Substitutions in an antibody Fv against a 2'-5' RNA ligase family protein

Target, a 2'-5' RNA ligase family protein from Anaerolineales: MHGIVTVLTEPHYERVAQLWRALKRQFGVGSPRATAVPHFSYHISPEYDLDALKQVLLETAVSTPPFTGKTTGIGIFPGDEPVVYIPVARTPELQALHNNLWPRLQRIAQGSAPESNYYATSNWFPHITLGHSDINADNLGPIITWLNGQSLTWEIQVNNLTLLHDKGDGSPHSPLHRAELQG

Starting Fv, with each chain numbered sequentially: VH: QVQLVQSGAEVKKPGSSVKVSCKASGGSSSSRRIGWVRQAPGQGLEWVGSVNISWGTANYARKFQGRVTITADKSSNIAYMELTSLRFEDTAVYYCARYERRYNEFFPGPIGPYLGVWGQGTTVTVSS VL: QSALTQPPSASGSPGQSVTISCTGTYNDPEAVDYASWYQQHAGKVPKLMIFEVTLRPSGVPDRFSGSKSGNTASLTVSGLQAEDEADYYCSSSNPKTNNTVFGGGTKLTVL

Here is the predicted structure of the unmutated complex.
Amino acid sequence: MHGIVTVLTEPHYERVAQLWRALKRQFGVGSPRATAVPHFSYHISPEYDLDALKQVLLETAVSTPPFTGKTTGIGIFPGDEPVVYIPVARTPELQALHNNLWPRLQRIAQGSAPESNYYATSNWFPHITLGHSDINADNLGPIITWLNGQSLTWEIQVNNLTLLHDKGDGSPHSPLHRAELQG
Amino acid sequence: QVQLVQSGAEVKKPGSSVKVSCKASGGSSSSRRIGWVRQAPGQGLEWVGSVNISWGTANYARKFQGRVTITADKSSNIAYMELTSLRFEDTAVYYCARYERRYNEFFPGPIGPYLGVWGQGTTVTVSS
Amino acid sequence: QSALTQPPSASGSPGQSVTISCTGTYNDPEAVDYASWYQQHAGKVPKLMIFEVTLRPSGVPDRFSGSKSGNTASLTVSGLQAEDEADYYCSSSNPKTNNTVFGGGTKLTVL
């Protein structure tokens, strides 16, 4: 599976990595792995036409200046296996970037993944994943209580579009291409 | 390695009830949702319902609502299926199976799970 | 909640390929998005062969493959062997509720 993402910049990159380590140490939540890349995603697909993808990212990057994004605290995707995340606000600048980017990426995506529909403009919930897979009825409450004491409302820099590859075998995400927003 | 071990065969009269157990063993944090699937003689697989052992939440196939109760004992890691007002057509092998799911770290929502591990089956015979 | 329709039987000779279809109802466009396939030999417990439409569990031979097109999932058994004679069930589980439905099953005969 591939994702088109913004990779967080410092100091927020390291803050997320610290949260991942603390969640593993204190609550046994080992996913994402401490070696993962802190990010939020615009689009996912099994594959892309790589030459076309680099062109889409370049064209978008030259027309989009870096801008400030915002995180808004704590979120949960509920169910049997809850996901705990930091929501990223859909500010006008972020929404405009996604509106431009998503249909162009969808045209060059290769393979079928029903889950990619969650990234369509009407469904898109940009977020930074803090924990998944190891969250259950015993630890969800304590995790949320602990997170409530952390500072998770940030002004973040949106300055890149990066292609990440997840091999699906538990290995770390591989950054394959990065375009800097220049405007 | 997760294993599912079910209780033994049962012979019941019409109008009575049966309670089948399914003990999950192996894997420390992996005891999640247990599904119940039955198969009448010469027939296909039929989903009865499921329960999440950790959360205690249960779902039922519409056909069985009102007659089936699916529960879990979290401390012993056992799921139970109780079927009441038994009829001759409830004669079947009752399987438990564990739901499994891959996680996509780019995708925060659920993807469709599958039944990866099956119990040995419990034969329930409804006979007068 | 959706019904899944399978042909009641399929057959092939050793070494050939056989494809078994699984079609969701018209009013459930997502019926086969995460289709799975189970093999059951007579008197045995079901065994997972394919999940998430195309993926094989460890230990399942690569001559078993899955695909989908529109509202139809397919299981293809290539290089057909005598031991492939069994009943095959497709299944779909709702990603939010985990509610599960099975197709009626297909008896595969190796001629």

All structures and binding effects here come from calculation rather than experiment.

1. The first mutant carries VH N104S and F107L, both in CDR-H3. In the parent (the best design so far), VH Asn104 rests on target Met1, and VH Phe107 on target Glu115 and Tyr118. Predicted binding is essentially unchanged, so the parent stays. The serine only grazes target Asp166, while the leucine keeps the phenylalanine's partners, suggesting that an aromatic ring is dispensable there.

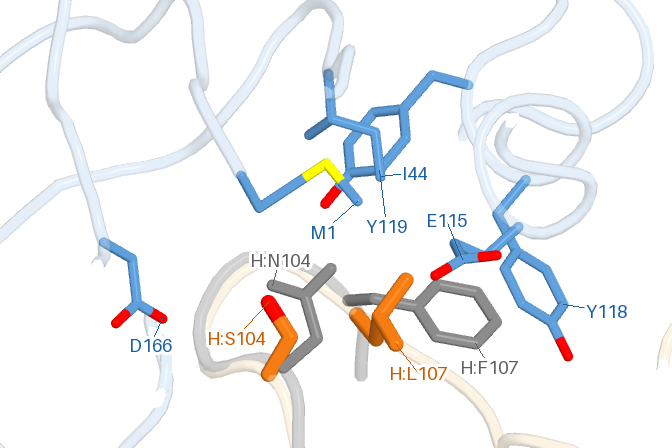
VH F107L and N104S near target Met1, Glu115, Tyr118 and Asp166, with old side chains gray, new ones orange and target residues blue. In every panel, a dashed line is a polar contact in that particular model; the text goes by what most predictions agree on, which may be fewer bonds.

2. This mutant combines VH Y103K, E105I and F107Y. VH Tyr103 lies against target His132, VH Glu105 hydrogen-bonds to that histidine and touches target His173, and VH Phe107 meets target Glu115 and Tyr118. The modelled interaction gets stronger, and all three substitutions carry forward. The lysine contacts target Ser133, the isoleucine covers both histidines, and the tyrosine reaches target Met1 and Ile44 while hydrogen-bonding to Glu115. VH Arg102 also gains a salt bridge to target Glu115. Better pairing of that carboxylate may help, though no substitution can be credited alone.

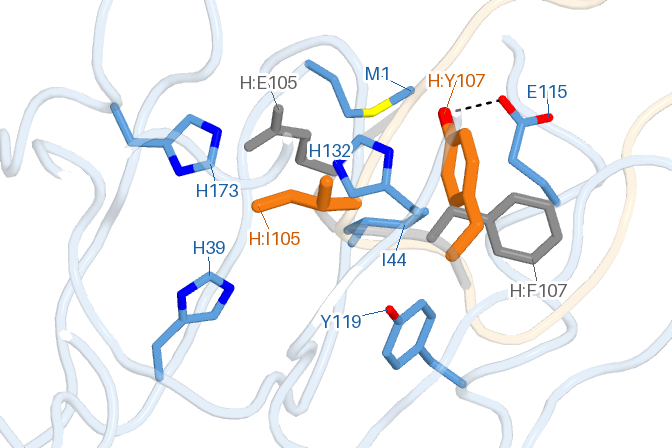
VH E105I and F107Y among target Met1, Ile44, Glu115, His132 and His173.

3. Next come VH W55N, VH P110V and VL Y34L. VH Trp55 in CDR-H2 spans target Asp80, Pro82, Asn136, Ala137 and Leu140. The VH Pro110 backbone hydrogen-bonds to target Tyr118, and VL Tyr34 in CDR-L1 rests on target Pro114 and hydrogen-bonds to Glu115. The mutant is far inferior by the score and is dropped. It cannot be placed reliably on the target, so its contacts are unknown. Removing two well-engaged aromatic rings is a plausible cause.

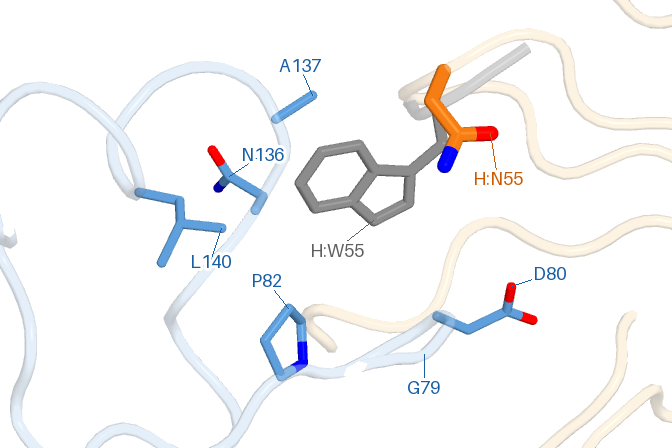
VH W55N, overlaid on the parent's pose, near target Asp80, Pro82, Asn136, Ala137 and Leu140.

4. The substitutions are VH N52D, S54L and I111K. In CDR-H2, VH Asn52 hydrogen-bonds to target Asp80 and VH Ser54 to the backbone of target Ala137. VH Ile111 leans on target Glu115. Predicted binding is much weaker, with no dependable binding orientation, and the parent stands. An aspartate facing target Asp80 would trade a hydrogen bond for repulsion, though the other changes may contribute.

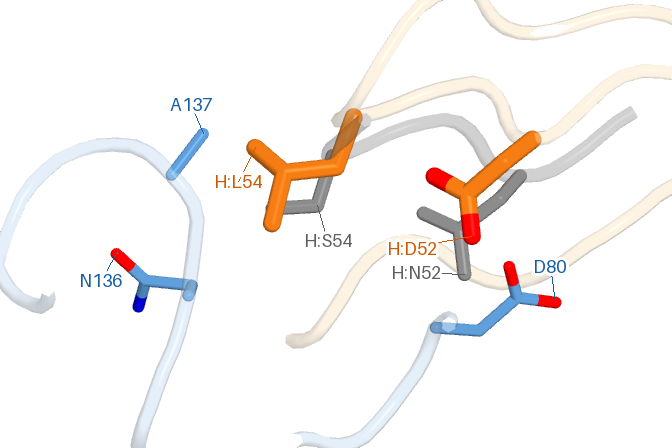
VH S54L and N52D beside target Asp80, Asn136 and Ala137.

5. VH R101Y is paired with VL N98F in CDR-L3. VH Arg101 only brushes target Glu81, and VL Asn98 hydrogen-bonds to target Asp80. This mutant is superior by the score and becomes the parent. The tyrosine lies along target Glu81 and hydrogen-bonds to it, the phenylalanine covers target Asp80, and VH Lys103 now reaches target Glu81. This acidic loop seems to welcome rings that shield it while polar partners remain nearby, but the two substitutions are not separated.

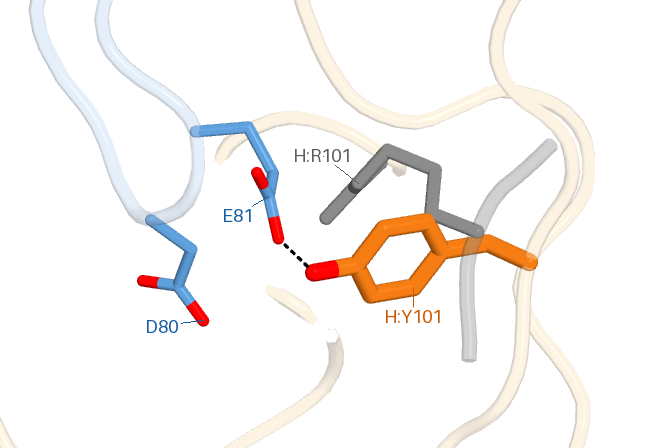
VH R101Y next to target Asp80 and Glu81.

6. Two CDR-H1 residues change, through VH S31Y and R33E. VH Ser31 has no persistent target contact, whereas VH Arg33 forms a salt bridge with target Asp80. The modelled interaction gets weaker, and neither substitution is kept. The tyrosine scarcely reaches the target, and the glutamate puts negative charge close to target Asp80. Exchanging attraction for repulsion is the likely cost.

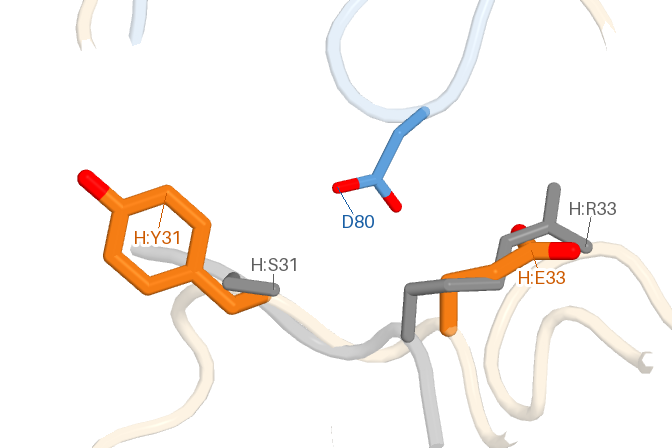
VH R33E and S31Y near target Asp80.

7. Here VH R33Y accompanies VL F98D. Both old residues engage target Asp80, VH Arg33 through its salt bridge and VL Phe98 through packing. Predicted binding is far weaker, so the parent is retained. No trustworthy complex emerges, but removing a positive charge and adding a negative one around the same aspartate probably works against it.

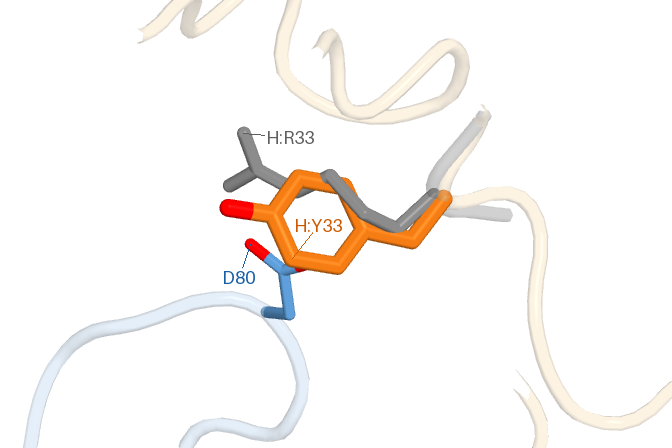
VH R33Y, overlaid on the parent's pose, beside target Asp80.

8. This mutant carries VH S54T and Y107M. VH Ser54 is now only in glancing contact with target Ala137, and VH Tyr107 sits against target Glu115 and Tyr118. By the score it is level with the parent, which stays. The threonine remains peripheral, while the methionine keeps the tyrosine's partners and adds target Ile44. VH position 107 again appears to accept a nonaromatic, hydrophobic side chain.

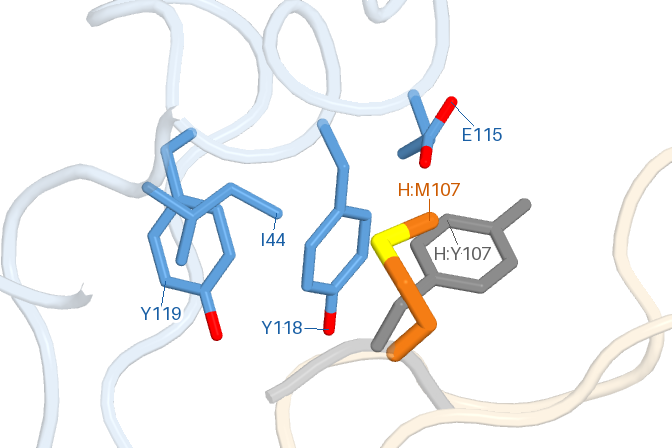
VH Y107M among target Ile44, Glu115, Tyr118 and Tyr119.

9. VH R33N and F106G are made together. VH Arg33 pairs with target Asp80, while VH Phe106 nestles among target Met1, His2, Gly3 and Ile44, its backbone hydrogen-bonded to target Tyr119. The modelled interaction gets much weaker, and the mutant is discarded. The asparagine still hydrogen-bonds to target Asp80 but offers no charge. The glycine makes only a backbone hydrogen bond to target His127. Both the vacated pocket and the missing salt bridge could matter.

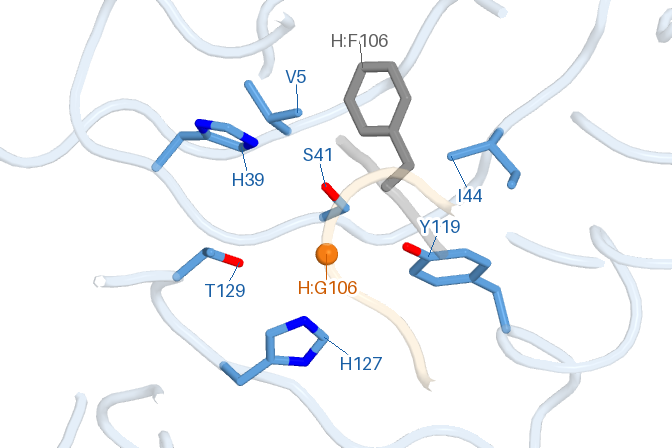
VH F106G with target His39, Ile44, Tyr119 and His127.

10. The substitutions are VH F106W and VL D33E. VH Phe106 occupies the pocket by target Gly3 and Ile44, and VL Asp33 in CDR-L1 touches target Pro114. Predicted binding is about the same, leaving the parent in place. The tryptophan extends to target Val5, Leu164 and His173 and hydrogen-bonds to Asp166, while the glutamate stays on target Pro114. The pocket apparently has room for a larger ring, although the added contacts bring no clear gain.

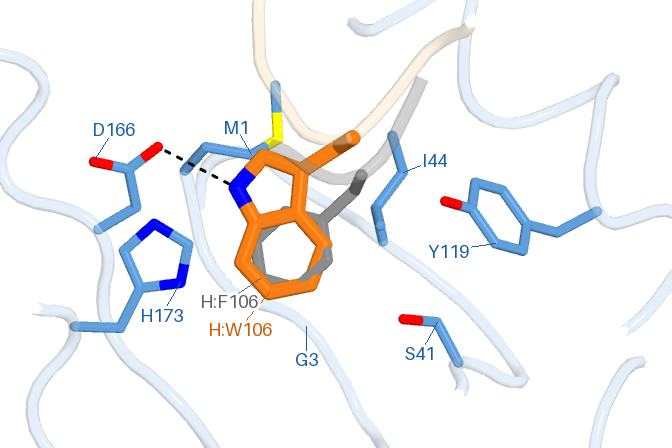
VH F106W among target Met1, Gly3, Ile44, Asp166 and His173.

11. VL D33S is combined with VL F98Y. VL Asp33 rests on target Pro114, and VL Phe98 on target Asp80. The mutant is inferior by the score and is set aside. Both contacts survive, and the tyrosine even adds a hydrogen bond to target Asp80. VH Pro110 loses touch with target Glu81, but the contacts offer no clear explanation.

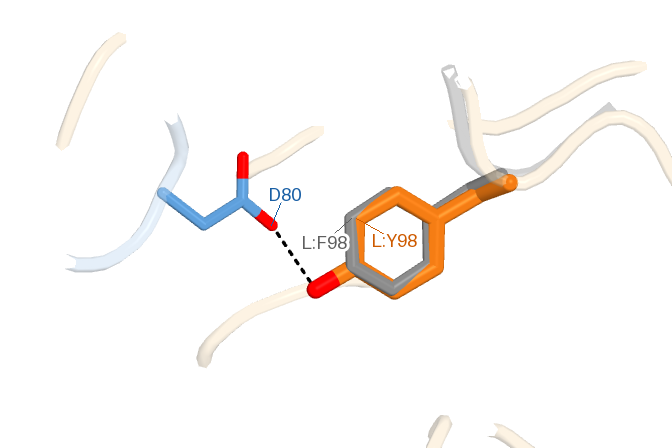
VL F98Y beside target Asp80.

12. Next are VH R33P and P108R. VH Arg33 supplies the salt bridge to target Asp80, and VH Pro108 fits against target Phe77, Val83 and Tyr118. Predicted binding is much weaker, so the parent stays. The new proline touches target Asp80 without balancing its charge. The new arginine keeps target Phe77 and Tyr118 but loses Val83, and VH Arg102 no longer pairs with target Glu115. A long, charged side chain may suit this hydrophobic patch poorly, compounding the loss at Asp80.

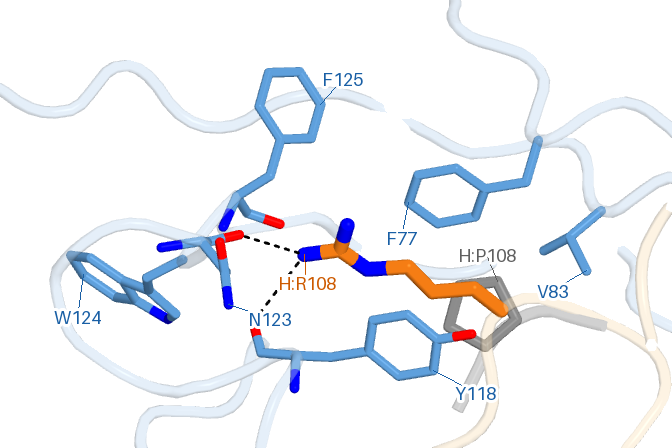
VH P108R near target Phe77, Val83 and Tyr118.

13. VH S54T is joined by VL Y34V. VH Ser54 skims target Ala137, while VL Tyr34 lies on target Pro114 and hydrogen-bonds to both the backbone and side chain of Glu115. The modelled interaction gets weaker, and the mutant is dropped. The valine makes no lasting contact, and VL Asp33 also comes off target Pro114. Since VH S54T appeared harmless in mutant 8, losing the tyrosine's reach and hydroxyl is the likelier cause.

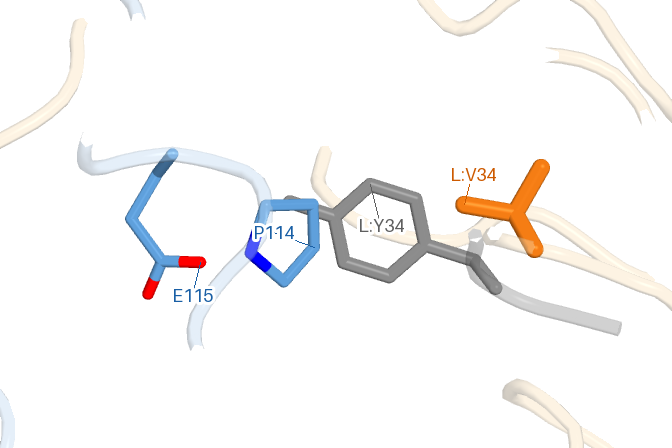
VL Y34V near target Pro114 and Glu115.

14. This mutant has VH F106M and P108W. VH Phe106 fills the pocket at target Met1, His2, Gly3 and Ile44, and VH Pro108 meets target Phe77, Val83 and Tyr118. It is far inferior by the score, and the parent is kept. The methionine holds most pocket contacts but loses target Met1, while the tryptophan exchanges target Tyr118 for His127. These modest shifts hardly explain so large a drop; the proline may also help shape CDR-H3.

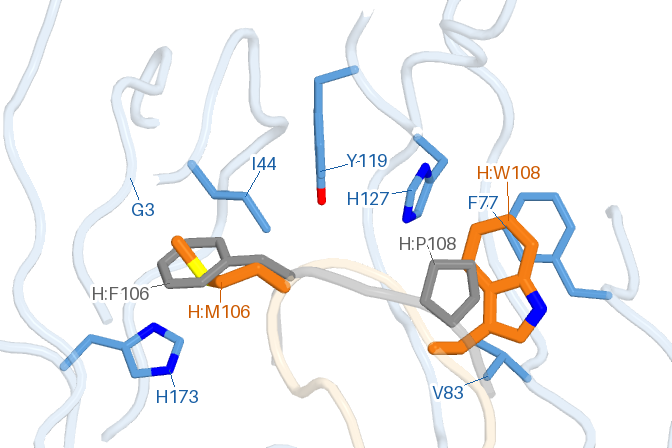
VH F106M and P108W among target Gly3, Ile44, Phe77, Val83 and His127.

15. VH F106Y is paired with VH Y107M. VH Phe106 sits in the pocket by target Gly3 and Ile44, and VH Tyr107 against target Glu115 and Tyr118. Predicted binding is stronger, and both substitutions are kept. The new tyrosine retains the pocket contacts, adds packing on target Thr35 and Tyr119, and hydrogen-bonds to His173. The methionine reaches target Ile44, and its backbone hydrogen-bonds to target His132. VH Y107M brought no gain in mutant 8, which points toward the new hydroxyl, although the pair may act together.

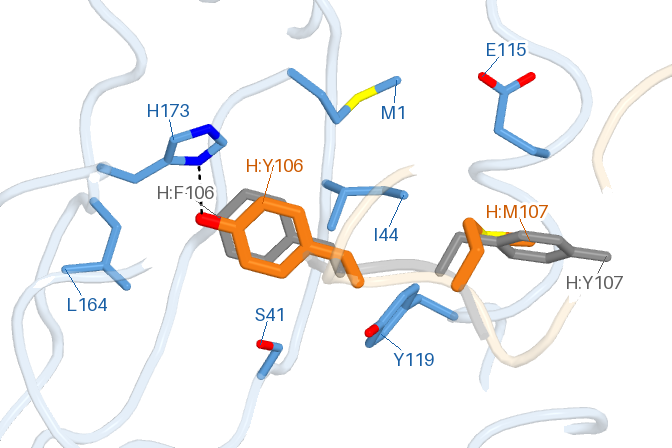
VH F106Y and Y107M among target Met1, Ile44, Glu115, Tyr119 and His173.

Mutant 15 is the best design overall, with predicted binding far stronger than at the start and a confidently modelled interface. It carries VH R101Y, Y103K, E105I, F106Y and F107M, plus VL N98F.

Final sequence: VH: QVQLVQSGAEVKKPGSSVKVSCKASGGSSSSRRIGWVRQAPGQGLEWVGSVNISWGTANYARKFQGRVTITADKSSNIAYMELTSLRFEDTAVYYCARYEYRKNIYMPGPIGPYLGVWGQGTTVTVSS VL: QSALTQPPSASGSPGQSVTISCTGTYNDPEAVDYASWYQQHAGKVPKLMIFEVTLRPSGVPDRFSGSKSGNTASLTVSGLQAEDEADYYCSSSNPKTFNTVFGGGTKLTVL

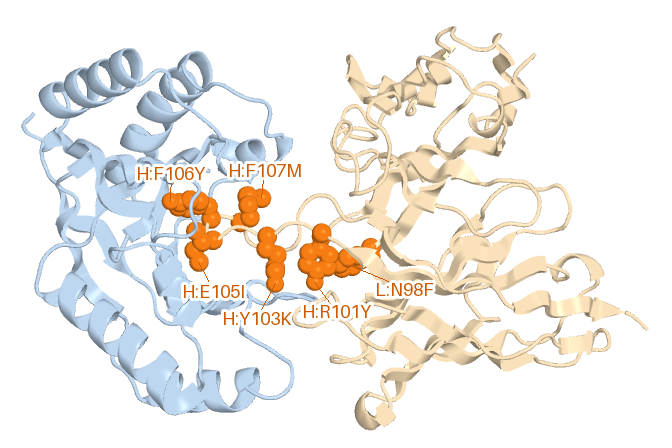
The final complex, with the target pale blue, the Fv pale orange and side chains that differ from the start as orange spheres.

The predictions favor surrounding the target's Asp80–Glu81 loop with positive charge, hydrogen-bond donors and rings. VH Arg33, Asn52 and Trp55 and VL Phe98 engage target Asp80, while VH Tyr101 and Lys103 engage target Glu81. The pocket by target Gly3 and Ile44 suits an aromatic residue at VH 106, with tyrosine in the best design. Around it, the predictions favor isoleucine at VH 105, a sizeable uncharged side chain at VH 107, and proline at VH 108 against target Phe77 and Tyr118. Target Glu115 is well served by VH Arg102 and VL Tyr34.

The predictions disfavor acidic residues facing target Asp80, replacing VH Arg33, shrinking VH Trp55 or VL Tyr34, removing the ring at VH 106, and adding bulk at VH 108. Every mutant combines substitutions, so these preferences for individual positions remain inferences.